# Design review: a minibinder against an Aha1-like domain protein

The target is an Activator of Hsp90 ATPase homologue 1/2-like C-terminal domain-containing protein from Bacillales, or possibly a single domain of it. Its binding site combines helices, strands and loops, with a largely aromatic center and charged residues on either side.

Target sequence: MIAQIQRNESGYIAEFKRELNHPAYKVWAMLIDNKRLKEWFPELEVKELGNGGMILFDMQDGTYEEMPILDYVEGKVLEFVWGEDKVRFEIHADETGETSTLLLSEKITFLTDHTPKDLAGWHVCLDAIETLLNGRALTESKEEWDHWYPQYVEALKPLQ

Starting binder, a three-helix design of 63 residues: SNDDFLYILFIGWMVVRRLERAGDTESLRRLQRALEAFLADSDDPDARDEAKRLIIEIHKVVQ

Modelled complex:
């Protein structure tokens, strides 16, 4: 199921929701532990956690794009700069502590022709996180992206 | 190699647009050279196509 996309007062918000058969601390590690992060998003690196912290994007030319952490609650919230947008992860443990809900929201400043590409990319990333948590190897991301990208194009049409 | 496509997709367009709006032509030229080096080494046709599109976009701005 694709993200829910809506207008808001400052632009648009895309919200992804994933119910995961894993405890919140394992889901959290996928986001902040550099060994785990490398498995699904090798260009990202946590430089410093916490409010005022920093995520790095490896530009593969000896430089890094710096993405400040905008909101941080240990084990629960990680929000950081994503170009002209903001991406926010939230983890909610269920009452048993054996399963959790992973929420990803992107606060989108403008809709552009890149927007559906970016959202399909995050969709593939969330599928990768779940695959790795389930102990399975990742498969070809381009084929999966090709499946979701047209659906995000269609979902965005009414908002343009 | 399949990670190459997502890399180009996420950073190329997100970062290029930010640098364009900032008028940071020095960083755009640096990114253009990195994308050209990527093209020299990559055999992923979809990543190569996206990299070529980004190079064209950068060229429009840094000319």
């Amino acid at each position: 199921m694709i993200a829910q996309i809506q207008r808001n007062e400052s632009g648009y918000i895309a919200e992804f929701k994933r119910e995961l058969n894993h405890p919140a601390y394992k889901v959290w590690a996928m986001l902040i532990d550099n060994k785990r992060l490398k498995e699904w998003f090798p260009e990202l690196e946590v430089k410093e956690l916490g409010n005022g912290g920093m995520i790095l994007f490896d530009m593969q030319d000896g430089t890094y794009e710096e993405m400040p952490i905008l909101d941080y609650v240990e084990g629960k919230v990680l929000e950081f700069v994503w170009g002209e947008d903001k991406v926010r992860f939230e983890i909610h443990a269920d009452e048993t502590g054996e399963t959790s809900t992973l929420l990803l929201s992107e606060k989108i400043t403008f809709l552009t022709d890149h927007t559906p590409k970016d959202l399909a990319g995050w969709h593939v990333c969330l599928d990768a996180i779940e695959t790795l948590l389930n102990g399975r190897a990742l498969t070809e991301s381009k084929e999966e992206w090709d499946h979701w990208y047209p659906q995000y194009v269609e979902a965005l049409k009414p908002l343009q | 190699s399949n990670d190459d496509f997502l890399y180009i997709l996420f950073i190329g367009w997100m970062v290029v647009r930010r640098l364009e709006r900032a008028g940071d032509t020095e960083s755009l030229r640096r990114l253009q050279r990195a994308l050209e080096a990527f093209l020299a080494d990559s055999d992923d046709p979809d990543a190569r196509d996206e990299a070529k599109r980004l190079i064209i976009e950068i060229h429009k701005v840094v000319q």

Helix 1 of the binder supplies most of the interface. Its F10 sits among target F41, W82, G121, W122 and C125. Toward one end, binder F5, L6 and L9 meet the target surface around S141, K142 and W145, while D46 and E50 of binder helix 3 form salt bridges with target K142 and K117. Toward the other end, binder R18 and R21 pair with target E65 and E84.

All structures and binding outcomes here are predictions, with no experimental measurements behind them. Each step modifies the best design so far, and its substitutions carry forward only where stated.

## Step 1: F5I, F10S and R30F

Together, F5I, F10S and R30F are predicted to weaken binding greatly, and the binder can no longer be placed reliably. Serine removes the ring that occupies the aromatic center, a plausible cause. However, the contacts of binder F5 with target K142 and W145 are also at stake, as is the marginal approach of R30, on helix 2, to target D61 and T63.

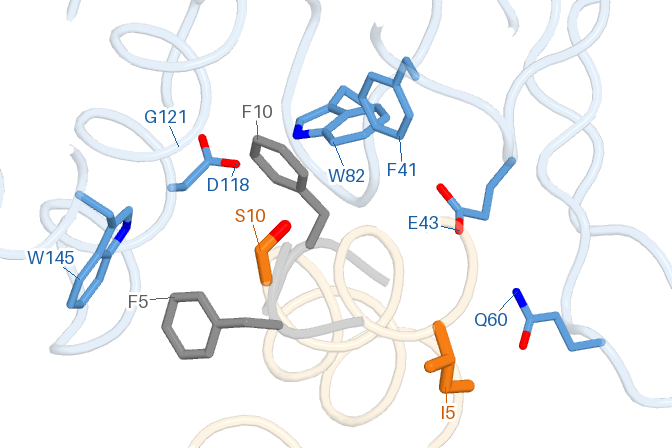
F10S and F5I are laid onto the earlier pose near target F41, W82, G121 and W145, with old side chains gray, new ones orange and target residues blue. Dashes in these pictures mark polar contacts in a single prediction; the description keeps to bonds found in a majority of the models.

## Step 2: N2Q, R17I and D46K

The combination of N2Q, R17I and D46K is computed to be unfavorable, leaving the binding geometry uncertain. Binder N2 and R17 only graze the target in the starting design, whereas D46 pairs with target K142. Turning that attraction into repulsion is the likeliest explanation, although this step does not isolate it.

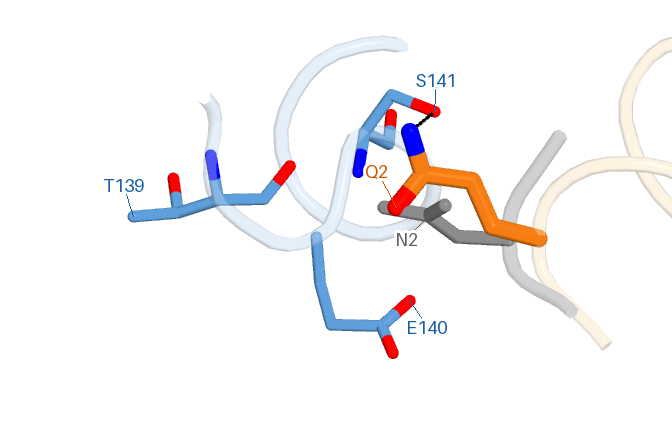
N2Q is shown beside target T139, E140 and S141.

## Step 3: D46L

On its own, D46L is expected to reduce affinity sharply. No dependable bound arrangement emerges. Leucine is close to aspartate in size but cannot form a salt bridge with target K142, which suggests that the negative charge helps anchor helix 3.

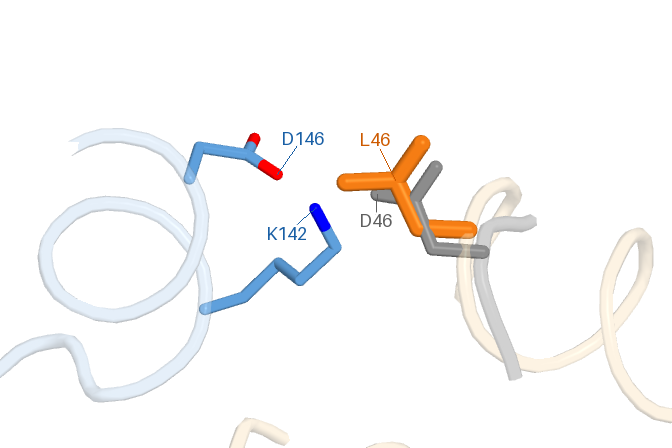
D46L is shown with target K142 and D146.

## Step 4: R18Y

R18Y leaves predicted binding about the same and is not kept. Tyrosine gives up the salt bridge to target E65 but still touches that residue, reaches M67 and hydrogen-bonds to the G83 backbone. The binder also moves, gaining a hydrogen bond from its F10 backbone to target H114 and losing one from its Y7 to the target M59 backbone. These exchanges appear to cancel.

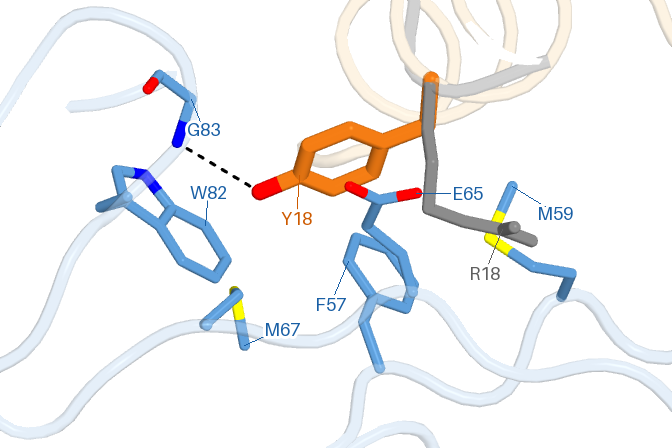
R18Y is shown near target E65, M67 and G83, with the old binder laid onto the new pose.

## Step 5: F10L, R18H and E50D

With F10L, R18H and E50D, the design is far inferior by the score, and its position on the target is unresolved. Leucine offers the aromatic center less surface than phenylalanine does. Histidine and the shorter aspartate may also compromise the salt bridges to target E65 and K117, so any of the three could contribute.

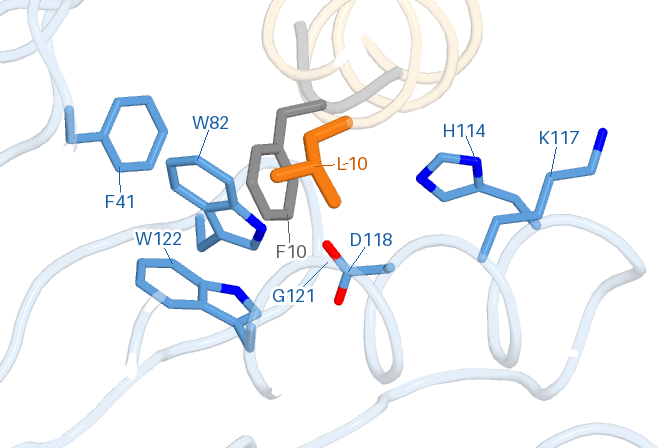
F10L is laid onto the earlier pose among target F41, W82, G121 and W122.

## Step 6: L6V

The single substitution L6V is computed to be strongly unfavorable. Binder L6 rests against target S141, while the valine variant has no well-defined placement. Valine is shorter and, being branched near the backbone, less suited to a helix. Either lost reach or a less stable start to helix 1 could account for the result.

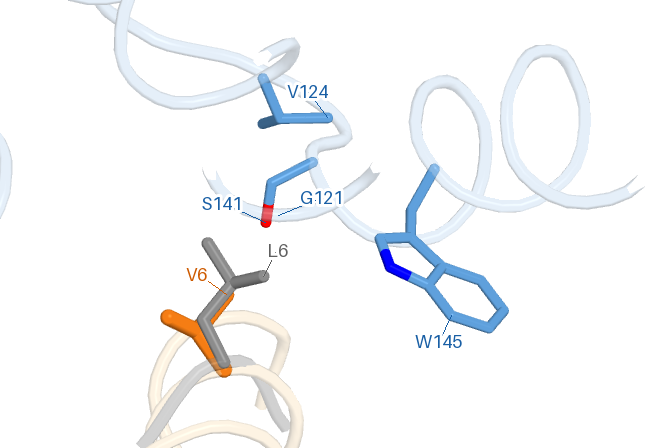
L6V is shown with target G121, V124, S141 and W145.

## Step 7: F5L, L9E and F10Q

Combining F5L, L9E and F10Q is predicted to weaken binding severely, and yields no trustworthy complex. Binder L9 ordinarily lies against target K117 and W145, with F5 also on W145 and F10 in the aromatic center. Burying glutamate and glutamine along this nonpolar face probably costs too much lost hydration, though F5L may add to the damage.

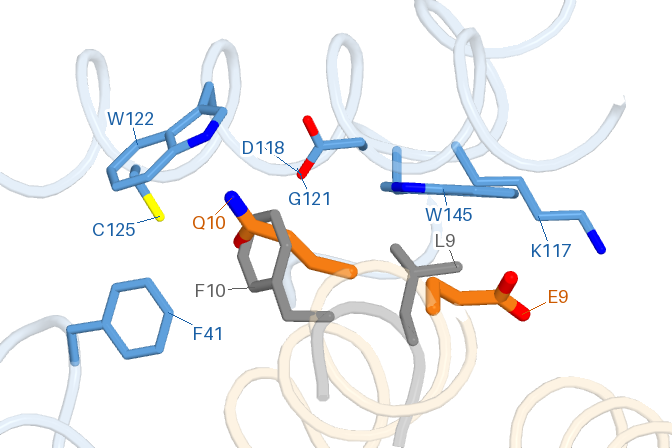
F10Q and L9E are shown among target F41, K117, W122 and W145.

## Step 8: F10L and R21K

A large reduction in affinity is expected from F10L with R21K. The new contacts cannot be read with confidence. Lysine retains the positive charge with which binder R21 pairs with target E84, so suspicion falls mainly on F10L. Hydrophobicity alone may be insufficient at position 10, but leucine is not tested separately here.

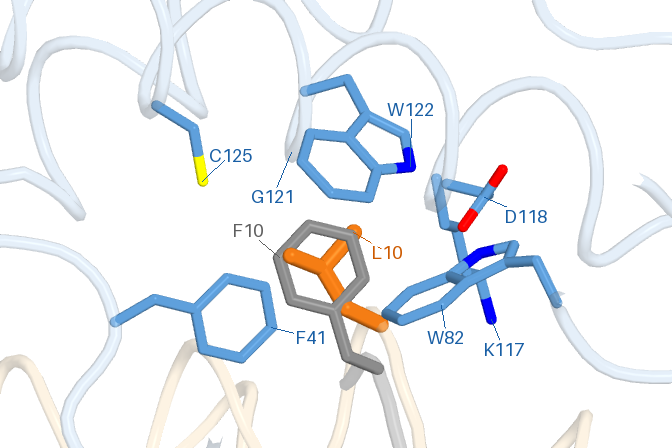
F10L is shown among target F41, W82, W122 and C125.

## Step 9: N2W, L9F and F10E

The variant carrying N2W, L9F and F10E is far inferior by the score and finds no convincing position on the target. Glutamate would put a charge among target F41, W82 and W122, an apparently poor match. The added rings at binder positions 2 and 9 do not rescue the design, and their own effects are unknown.

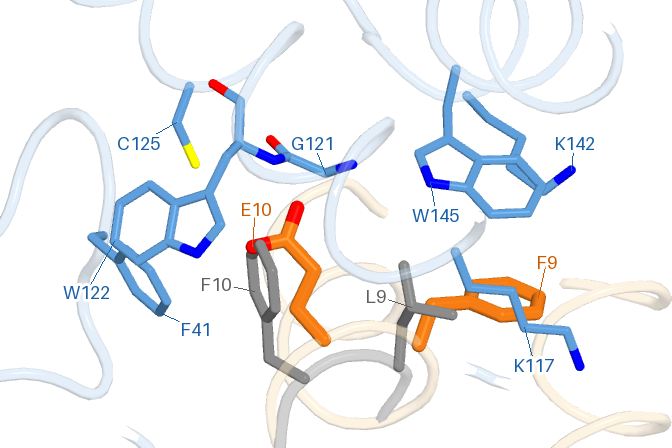
F10E and L9F are shown near target F41, W122, K142 and W145.

## Step 10: F5A

F5A is predicted to strengthen binding greatly, and this variant becomes the best design so far. Alanine keeps contact with target K142 but releases W145. As the binder resettles, its L6 reaches W145, and its N2 and L9 meet K142. In exchange, binder Y7 loses its contacts with target M59 and Q60, and binder V15 leaves target E65. The bulky ring may have prevented this end of helix 1 from seating closely.

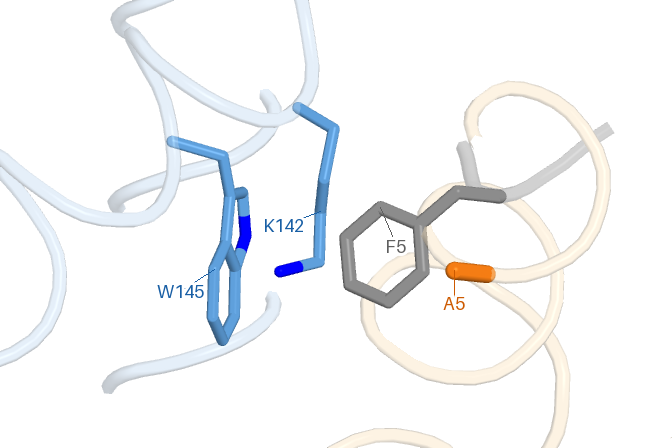
F5A is shown beside target K142 and W145.

## Step 11: A5L

A5L is computed to be highly unfavorable. Where alanine fits against target K142, leucine leaves the whole binding arrangement in doubt. Since both leucine and phenylalanine fare much worse than alanine, position 5 seems to have room only for a small side chain.

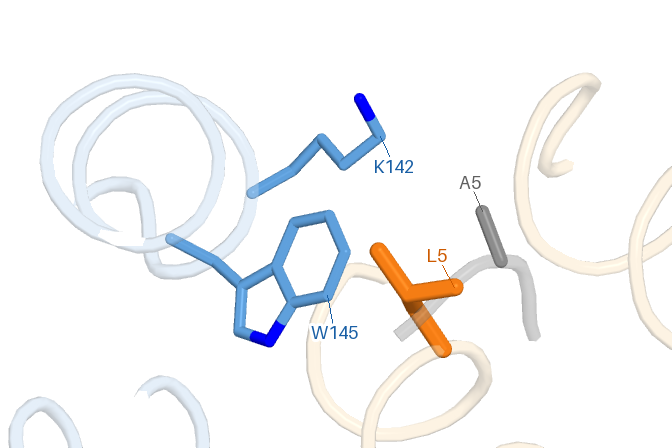
A5L is shown beside target K142 and W145.

## Step 12: N2L, L6K and R17W

N2L, L6K and R17W together are expected to reduce affinity substantially. Position 2 loses target K142 and only brushes F41. Lysine at position 6 hydrogen-bonds to target S141 but loses W145, while tryptophan at 17 trades a salt bridge with target E84 for contact with H114. The new interactions apparently do not repay the lost packing and charge pairing.

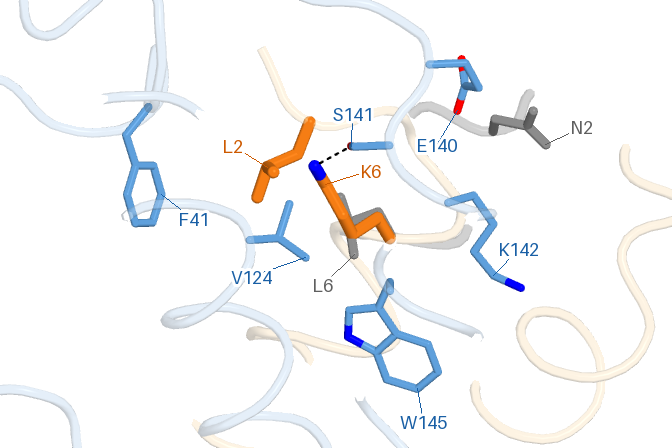
L6K and N2L are shown with target F41, S141, K142 and W145.

## Step 13: Y7F

By the score, Y7F is about level with the best design so far, and tyrosine stays. Phenylalanine retains contact with target E43 and adds F57, while binder I11 loses contact with E43. The tyrosine hydroxyl seems to contribute little in this arrangement.

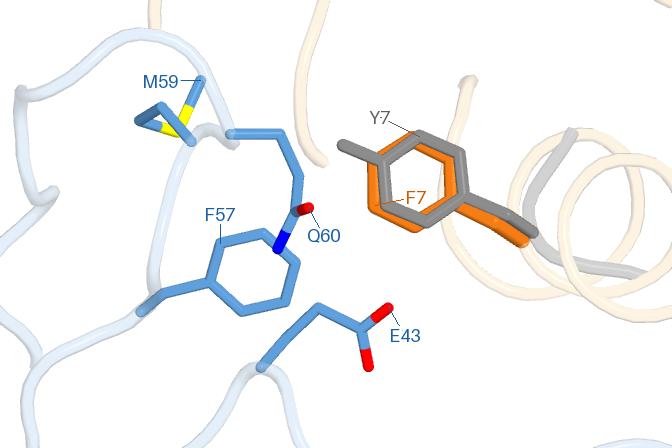
Y7F is shown near target E43, F57, M59 and Q60.

## Step 14: L6F and I11V

The pair L6F and I11V is expected to enhance affinity, and both join F5A in the best design so far. Binder F6 keeps leucine's contacts with target S141 and W145 and extends to G121, V124 and K142. Binder V11 still meets target F57 and W82 but no longer reaches E43. Fuller packing between the target helices plausibly drives the gain, even though binder D3 now approaches the similarly charged target E140. Neither substitution is tested alone.

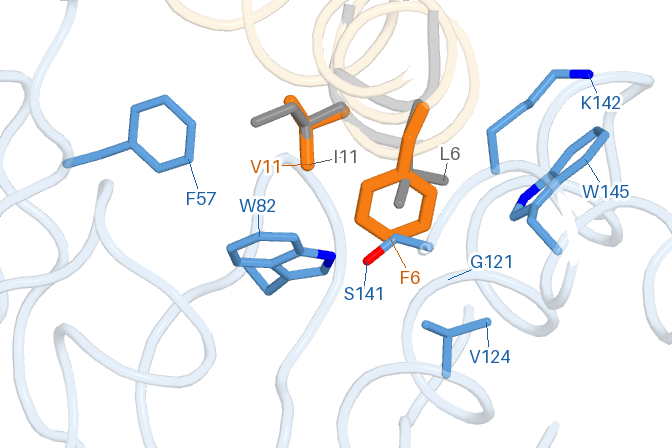
L6F and I11V are shown with target F57, W82, G121, V124 and W145.

## Step 15: Y7F

In the updated design, Y7F is again computed to be roughly neutral and is not adopted. Both rings contact target E43 and F57, supporting the view that the hydroxyl is dispensable.

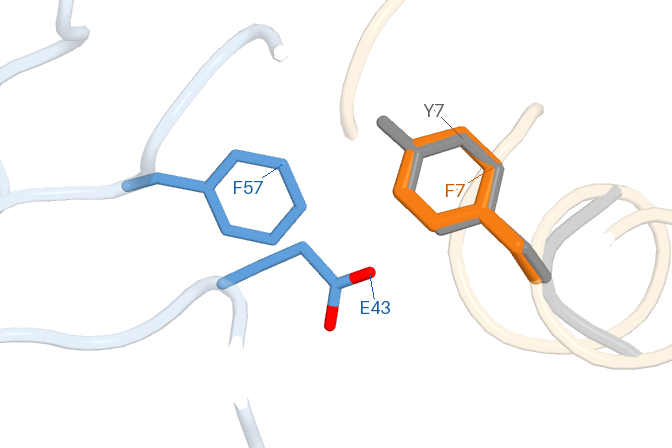
Y7F is shown with target E43 and F57.

## Step 16: Y7H and L9A

Y7H with L9A is predicted to weaken binding markedly. Histidine hydrogen-bonds to target E43 and touches P42 but leaves F57, and alanine keeps target W145 while losing K142. The binder moves so that its N2 gains hydrogen bonds to target E143 and the S141 backbone. Meanwhile, its F10 loses both contact with target W82 and a backbone hydrogen bond to H114. Polar gains at the edge seem a poor exchange for a disturbed center.

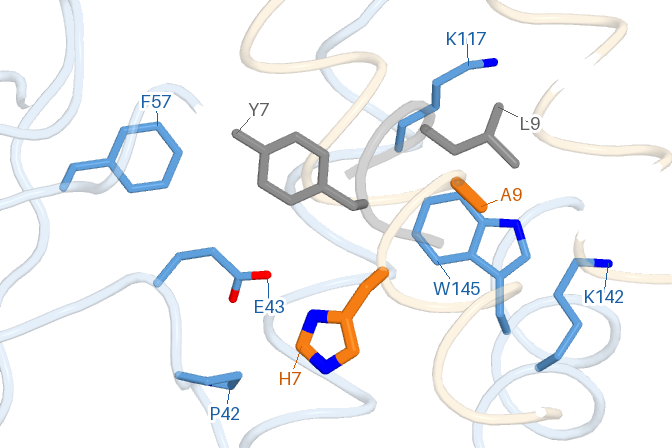
Y7H and L9A are shown near target P42, E43, F57, K142 and W145.

## Step 17: F6L, L35V and F38Y

The set F6L, L35V and F38Y is computed to be very unfavorable. Returning to leucine forfeits target G121 and V124, consistent with a need for the ring's reach, even as binder D3 moves away from target E140. Positions 35 and 38 on helix 2 make no persistent target contact before or after, but could affect the binder's own fold.

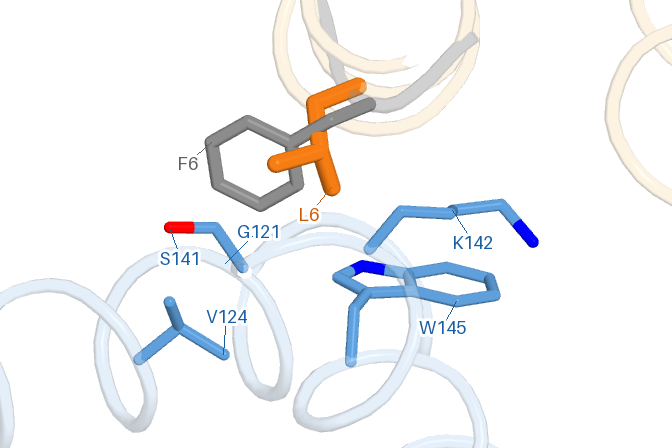
F6L is shown among target G121, V124, S141, K142 and W145.

## Step 18: L19Y

Little change in affinity is expected from L19Y, so the best design so far stands. Near the end of helix 1, leucine touches target M59 and E65. Tyrosine keeps M59 and exchanges E65 for a hydrogen bond to target D61, while binder R18 also reaches M59. These added contacts bring no clear benefit.

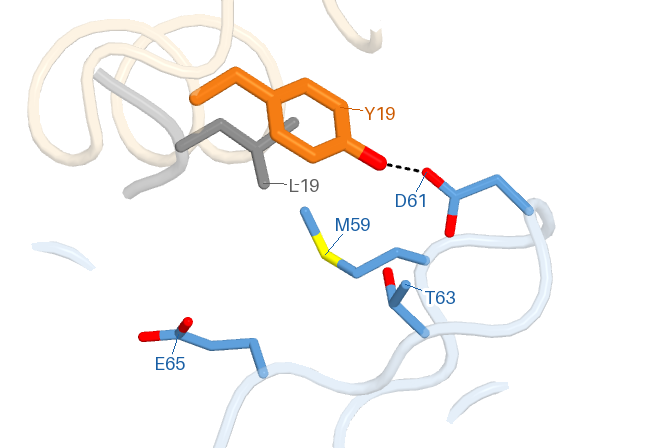
L19Y is shown with target M59, D61, T63 and E65.

## Step 19: L9V, L19Y and A22R

The design with L9V, L19Y and A22R is superior by the score, and all three are kept. Valine preserves the contacts with target K142 and W145, and tyrosine hydrogen-bonds to target D61 and the M59 backbone. Where A22 has no lasting contact, arginine forms a salt bridge with target E65 and hydrogen bonds to T63 and the Y64 backbone.

Elsewhere, binder D44 and D46 gain contact with target K142 and W145, while binder Y7 and R30 lose packing against target F57 and D61. Because L19Y alone is neutral, A22R is an appealing explanation, but L9V or cooperation among the three may matter too.

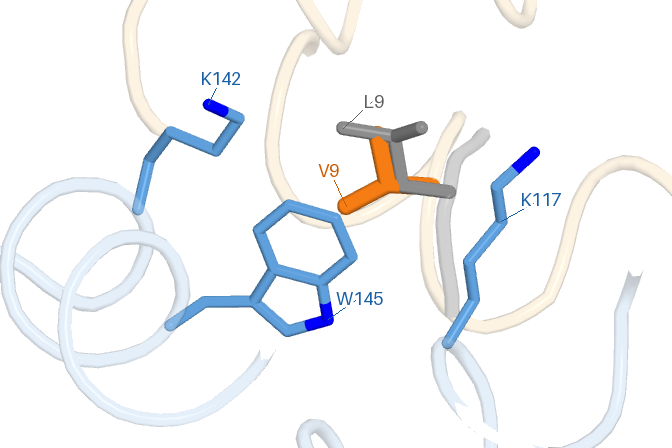
L9V is shown beside target K117, K142 and W145.

## What this target wants from a binder

The best design overall comes from step 19. It carries F5A, L6F, L9V, I11V, L19Y and A22R, has a confidently modelled interface, and is predicted to bind much more strongly than the starting design.

Final sequence: SNDDAFYIVFVGWMVVRRYERRGDTESLRRLQRALEAFLADSDDPDARDEAKRLIIEIHKVVQ

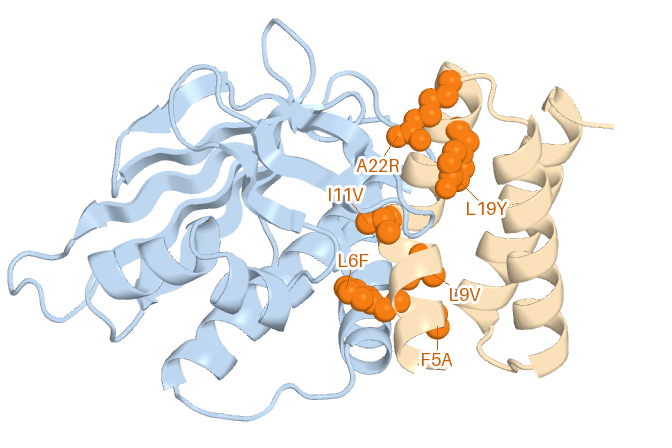
The final complex is shown with the target pale blue, the binder pale orange and the side chains that differ from the start as orange spheres.

The predictions favor a hydrophobic face on helix 1 built around two phenylalanines. Binder F10 occupies the center formed by target F41, W82, G121, W122 and C125, and every variant replacing it fares far worse, although always alongside other substitutions. Binder F6 spans the target helices from G121 and V124 to W145. Next to it, position 5 is best kept small, with alanine giving the only gain traced to a single substitution. Valine is accommodated at positions 9 and 11, and either tyrosine or phenylalanine serves at 7.

Around this face, the predictions favor complementary charges. Acidic binder residues D44 and E50 pair with target K142 and K117. Aspartate is strongly preferred to leucine at binder position 46 in the starting design, although in the final model it lies against target W145 and Y149, near the like-charged D146. On the target's acidic side, binder R17 and R21 pair with E84, binder R22 with E65, and binder Y19 and R30 engage D61. Position 18 appears more permissive, accepting tyrosine in the starting design.

The predictions argue against bulk at position 5, shorter or polar replacements at 6 and 10, and removal of the acid at 46. They also caution against pursuing peripheral hydrogen bonds at the expense of the central packing around binder F10.